Q: How does this starting design, an 80-residue minibinder, sit on elongation factor P hydroxylase from Gammaproteobacteria?

Target: MTHQYPDIIDIFNQTFFESFNTKLELGADEPIYLPADEEIPHHRIVFARGFYASALHEIAHWCVAGPERRLLEDFGYWYEPDGRTESVQAEFEKVEIRPQAYEWIIATSAGFPFNVSCDNLHGDFEPDRLAFMNKVHSEVMGIFEAGLPPRVKMLSEALRSFYDVEPLCTSQFIVK

Starting design: GLTPLEKDKILREKGKELMKKYLAKFKAAGGDEAAKEAVVEEAAKEILAVIVEYADDPEMIAYYREDLKPLVKLFFLINQ

A: All structures and outcomes here are computed predictions, not assay results. The binder's third helix lays Y63, L71, L74 and L77 against the target, while its D57 and E59 form salt bridges with target R151, E66 and D67 with target R98, and K73 with target E91. Its first helix meets the target around P35, D74 and F75.

Q: What do the binder substitutions R12L, G15I, M19L and E59W do together?

A: R12 touches target P35 and pairs with D74, G15 grazes target F75, M19 rests on that ring, and E59 meets target P150 and R151. Predicted affinity is about the same, so the starting design stays. L12 and I15 reach target L71, W59 covers target P149 and P150, and L19 has no steady partner. New nonpolar contacts may offset the lost salt bridges.

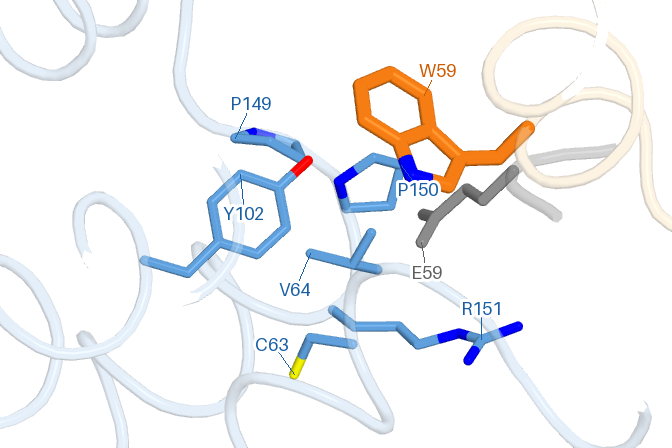
E59W near target P149, P150 and R151, with the old side chain gray, the new one orange and target residues blue. Dashes in these pictures mark polar contacts in a single prediction; the text counts only contacts that most of the models share.

Q: What about I78L and N79H?

A: I78 lies against target P81, and N79 skims target W78. The prediction is essentially unchanged, and neither is kept. L78 meets target E80 and V88 while H79 brushes target F75, suggesting an even exchange of contacts.

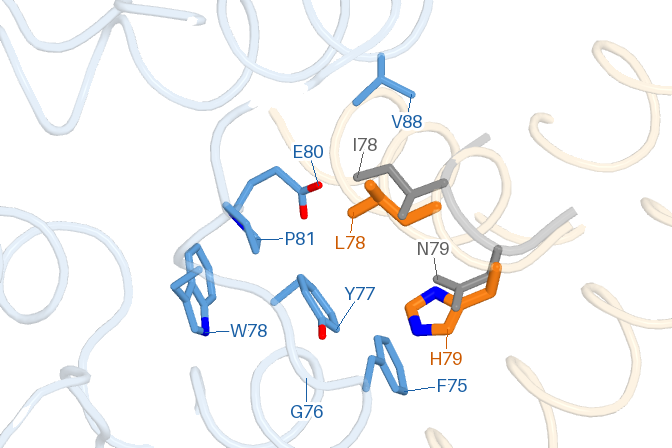
I78L and N79H with target F75, W78, E80, P81 and V88.

Q: How does a design with R12L, D57S, P70M and N79Q fare?

A: R12 and D57 pair with target D74 and R151; P70 lightly touches target E91, K94 and V95, and N79 target W78. Predicted affinity falls sharply, and the binder cannot be placed reliably. R12L was tolerated earlier, which casts suspicion on the other substitutions or the combination.

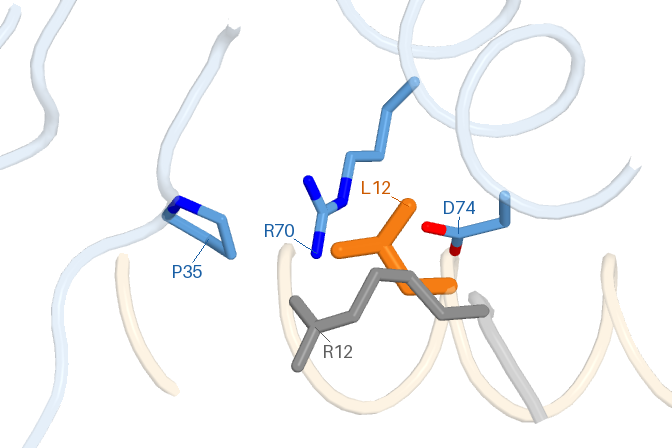
R12L beside target P35, R70 and D74.

Q: And D57P, E59D, Y63L and L74Y?

A: D57 and E59 share target R151, Y63 contacts target V64, A65 and E68, and L74 sits on target E91 and F92. This design comes out behind in the prediction, with an uncertain pose. Disturbing both partners of target R151 is one possible cause.

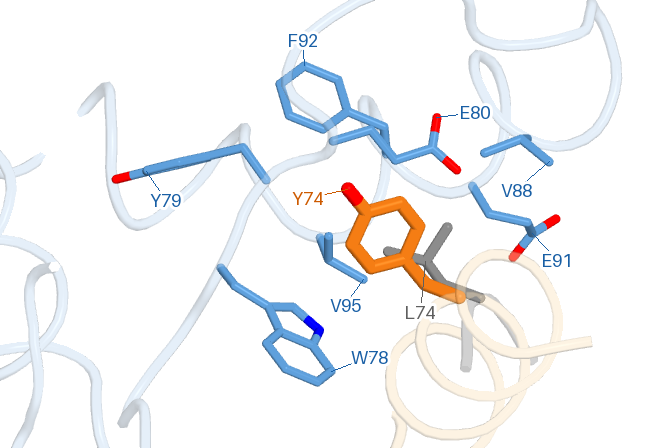
L74Y among target V88, E91, F92 and V95.

Q: What happens with G15L and L74D?

A: G15 hardly reaches target F75, whereas L74 presses on target E91 and F92. The modelled interaction gets much weaker, and no dependable arrangement emerges. Aspartate would put a negative charge near a glutamate and a nonpolar ring, probably a poor match, though its effect is not isolated.

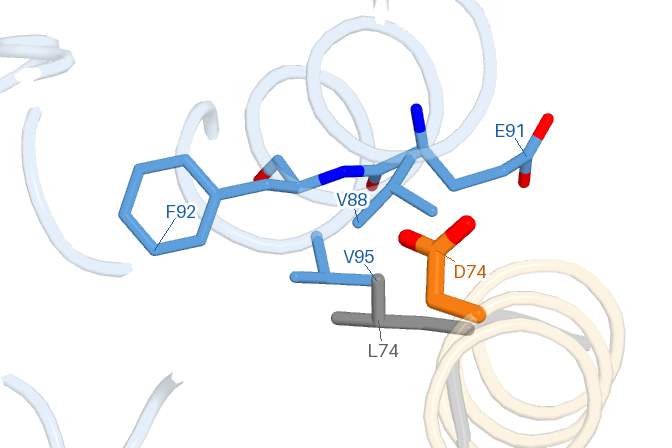
L74D, laid onto the earlier design's pose, with target V88, E91, F92 and V95.

Q: What follows from L5H and D67W?

A: L5 rests on target A36 and D37, and D67 pairs with target R98. The two are predicted to impair binding, and the placement is unclear. Tryptophan cannot replace aspartate's salt bridge, which may contribute.

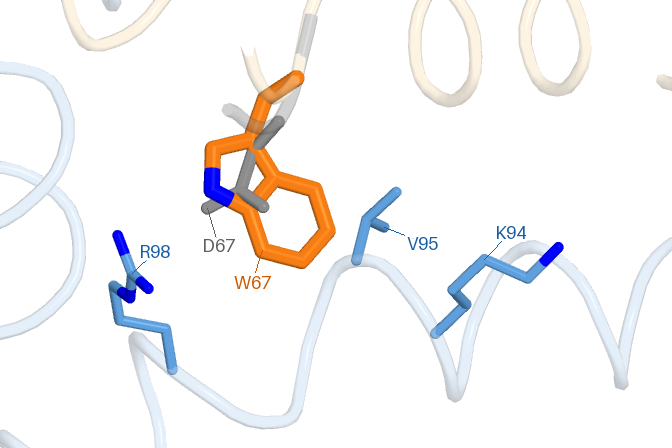
D67W near target K94, V95 and R98.

Q: How about M60I with L74F?

A: M60 touches target P67, and L74 target E91 and F92. Predicted affinity decreases, with no trustworthy pose to inspect. Both positions remain hydrophobic, so side-chain shape may be the difficulty.

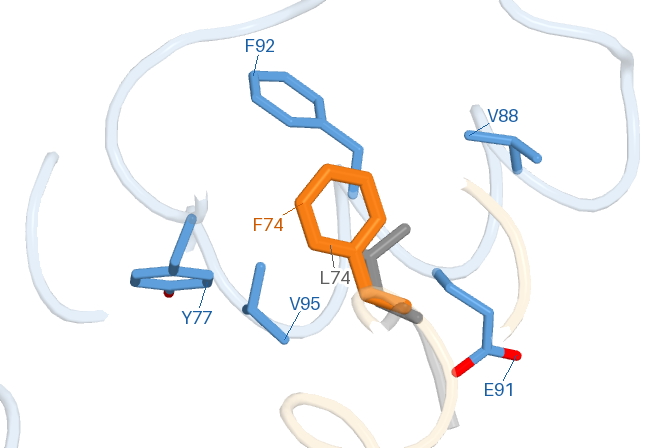
L74F beside target Y77, V88, E91 and F92.

Q: What do G15S, K16L, P70I and N79D give?

A: K16 lies along target D74 and F75, while G15, P70 and N79 make only glancing contacts. The design comes out far behind in the prediction, its position unresolved. Removing a lysine and adding an aspartate might be unfavorable near target D74, but the contacts do not settle this.

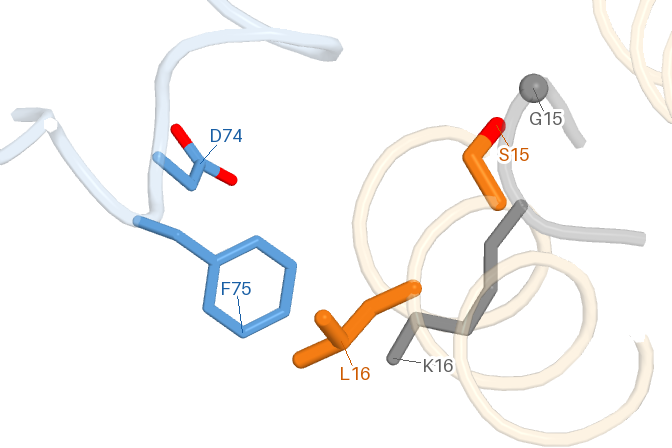
K16L and G15S with target D74 and F75.

Q: And L5I, A55G, Y63G and K69P?

A: L5 touches target A36 and D37, and Y63 covers target V64 and A65 and hydrogen-bonds to E68. A55 and K69 have no steady target partner. Predicted affinity rises, making this the best design so far, and all four substitutions carry forward.

The pose shifts. I5 retains target A36, G55 and G63 skim target E68 and R98 respectively, and P69 has no steady contact. Binder L11 now meets target E68, and binder Y64 hydrogen-bonds to that glutamate and the backbone of target A65. Smaller side chains may let the binder settle differently, but no single substitution can take the credit.

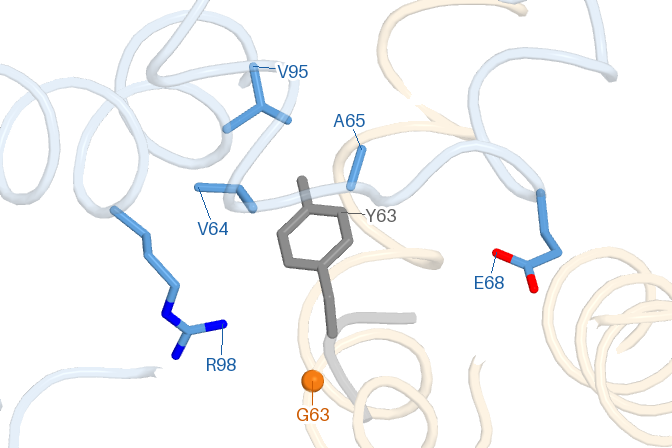
Y63G with target V64, A65, E68 and R98.

Q: From that design, what do R12Y, D56F, D57N and L74F do?

A: R12 touches target P35, the backbones of D56 and D57 hydrogen-bond to target E68, and D57 pairs with target R151. L74 nestles among target V88, E91, F92 and V95. Predicted affinity falls steeply, and the pose is unreliable. The loop loses negative charge as several bulky rings arrive, and either could hurt.

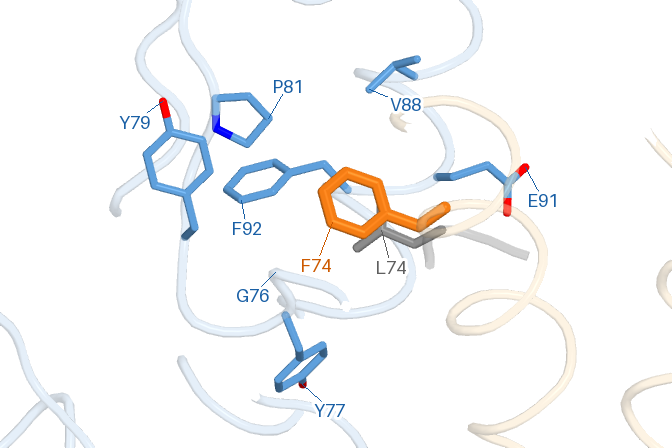
L74F near target Y77, V88, E91 and F92.

Q: What about Y64H, D67Y, P70K and L74V?

A: Y64 contacts target A65, E68 and R69, D67 pairs with target R98, P70 rests on target V95, and L74 occupies the patch around target F92. The modelled interaction gets weaker than in the best design so far.

In a shifted pose, H64 still hydrogen-bonds to target E68, and Y67 meets target V64, V95 and P99, bonding to the V95 backbone. K70 only grazes that valine, and V74 keeps just target E91 and V95. The gains may not repay the lost salt bridge and reduced packing.

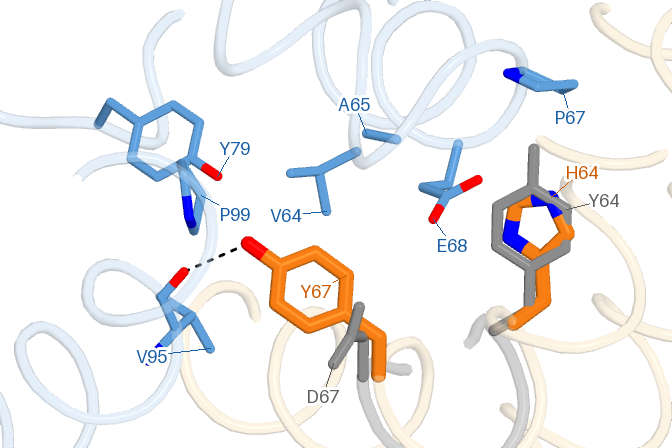
Y64H and D67Y with target V64, E68, V95 and P99.

Q: How do M60G and G63Y fare?

A: M60 covers target V64 and A65, while G63 scarcely reaches target R98. Predicted affinity increases greatly, and both substitutions join the best design so far.

Y63 takes over target V64 and A65 and also lies against R98, while G60 makes only faint contact. Binder I51 gains target L71, D57 gains target P67, and E59 hydrogen-bonds to the backbone of target R151, although binder Y64 loses its earlier hydrogen bonds. The starting design had Y63 too, alongside M60, so removing methionine plausibly lets the ring and helix seat better. Neither substitution appears alone to confirm it.

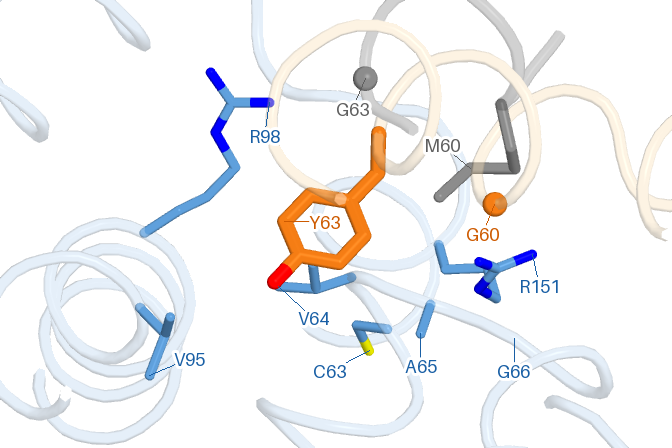
M60G and G63Y beside target V64, A65, R98 and R151.

Q: What happens on adding G60R and L71F?

A: G60 skims target V64, A65 and R151, and binder L71 touches target V95. These are predicted to impair binding severely. R60 hydrogen-bonds to the backbone of target C63 and V64 but sits near R151, while F71 contacts target E68, L72 and V95. Repulsion between the arginines, or crowding, may outweigh the added contacts.

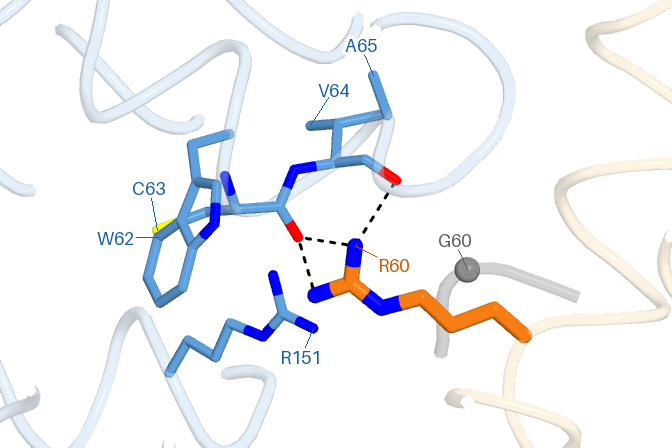
G60R, with the old binder laid onto the new pose, near target C63, V64 and R151.

Q: And K73I with F75Y?

A: K73 forms a salt bridge with target E91, and binder F75 rests on the target's own F75. The design lands far behind in the prediction. Both new residues keep those partners, but I73 has no charge to offer. Binder K9 also loses its bridge to target E38, while binder D8 gains target P35. Lost charge pairing is a likely cause, though the added hydroxyl could matter.

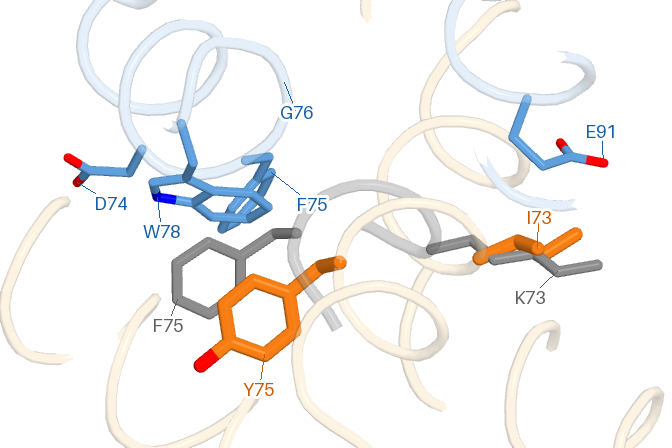
F75Y and K73I with target D74, F75 and E91.

Q: What do I5Y, K9R, R12V and K73Y give?

A: I5 touches target D37 and E38, and K9, R12 and K73 pair with target E38, D74 and E91 respectively. Predicted affinity decreases greatly, and the binder finds no clear placement. Valine and tyrosine would leave two target acids without these positive partners, which may explain it.

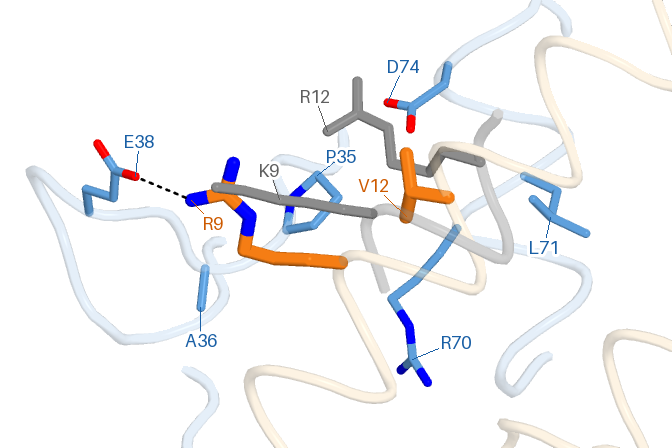
R12V and K9R near target P35, E38, R70 and D74.

Q: How about D8W and D57Y?

A: D8 pairs with target R70, and D57 with target R151 while touching P67. The modelled interaction gets far weaker. The binder shifts, with W8 against target P35 and R70 and Y57 only brushing target P67. Both salt bridges disappear, as does the one from binder K9 to target E38, so rings seem poor replacements for these acids.

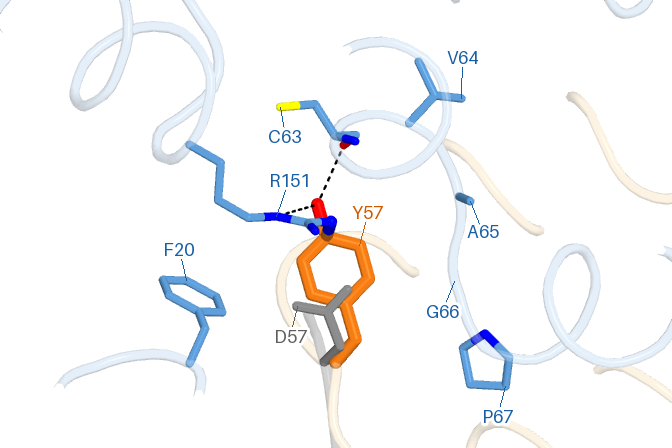
D57Y beside target F20, P67 and R151.

Q: What follows from G55H, D57K, D67E and I78R?

A: G55 grazes target E68, D57 and D67 pair with target R151 and R98, and I78 lies on target E80. Predicted affinity falls a long way. H55 hydrogen-bonds to target E68 and R78 bridges to target E80, but K57 has no steady partner, E67 loses its salt bridge, and binder E59 loses contacts around target R151. The original pairings probably matter more than the new ones.

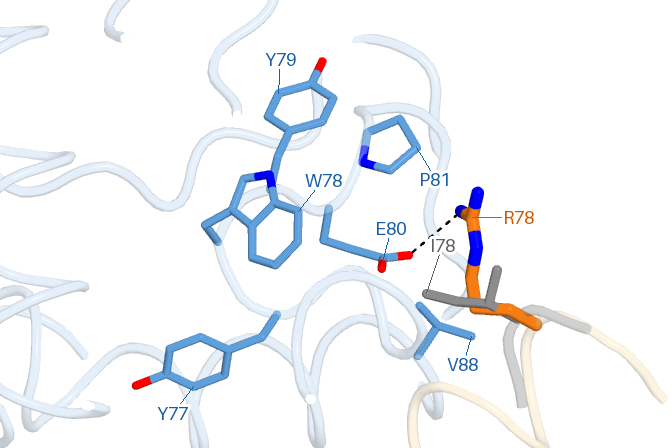
I78R with target W78, E80 and P81.

Q: And D8V, G60P, K73M and L74S?

A: D8 and K73 pair with target R70 and E91, G60 skims the target near V64, and L74 sits on target E91 and F92. This design comes out far behind in the prediction, without a reliable pose. Lost charges, reduced nonpolar packing and a proline in the helix could all contribute.

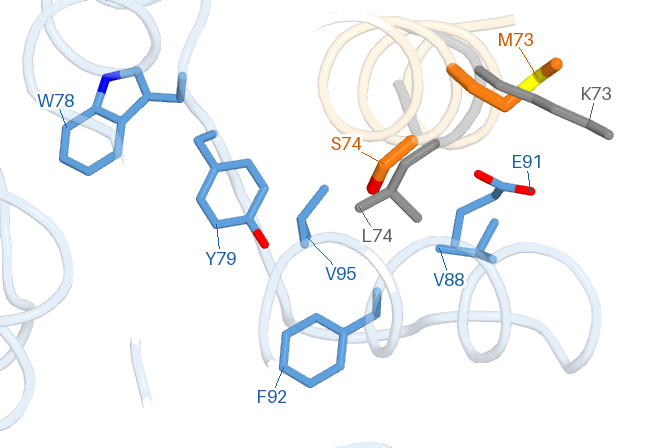
L74S and K73M near target V88, E91, F92 and V95.

Q: Which design is best overall?

A: It is the one carrying L5I, A55G, M60G and K69P, with Y63 restored. Its predicted affinity is far above that of the start, and its interface is modelled with confidence.

Final design: GLTPIEKDKILREKGKELMKKYLAKFKAAGGDEAAKEAVVEEAAKEILAVIVEYGDDPEGIAYYREDLPPLVKLFFLINQ

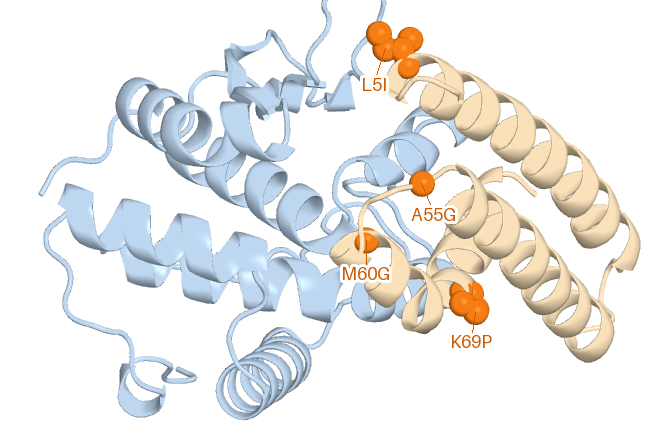
The whole final complex, with the target pale blue, the binder pale orange and side chains that differ from the start as orange spheres.

Q: What does this target want from a binder?

A: The predictions favor complementary charges around closely fitting nonpolar contacts. On the binder, that means acidic D8 for target R70, D57 and E59 for target R151, and D67 for target R98, with basic K9, R12 and K73 for target E38, D74 and E91. E59 and R12 appear replaceable in one combination that adds nonpolar contacts.

They also favor binder Y63 over target V64 and A65, paired with tiny G60, and binder Y64 against target E68. Binder leucines 71, 74 and 77 cover the target helix from S87 to V95, while binder L11 and I51 meet target L71, and binder M19 and F75 meet target F75.

The predictions argue against removing the binder's charges at 8, 57 or 73, replacing D67 even with glutamate, putting arginine or proline at 60, or exchanging L74 for an aromatic, smaller or polar residue. Because the substitutions always come in groups, these preferences for individual positions remain inferences.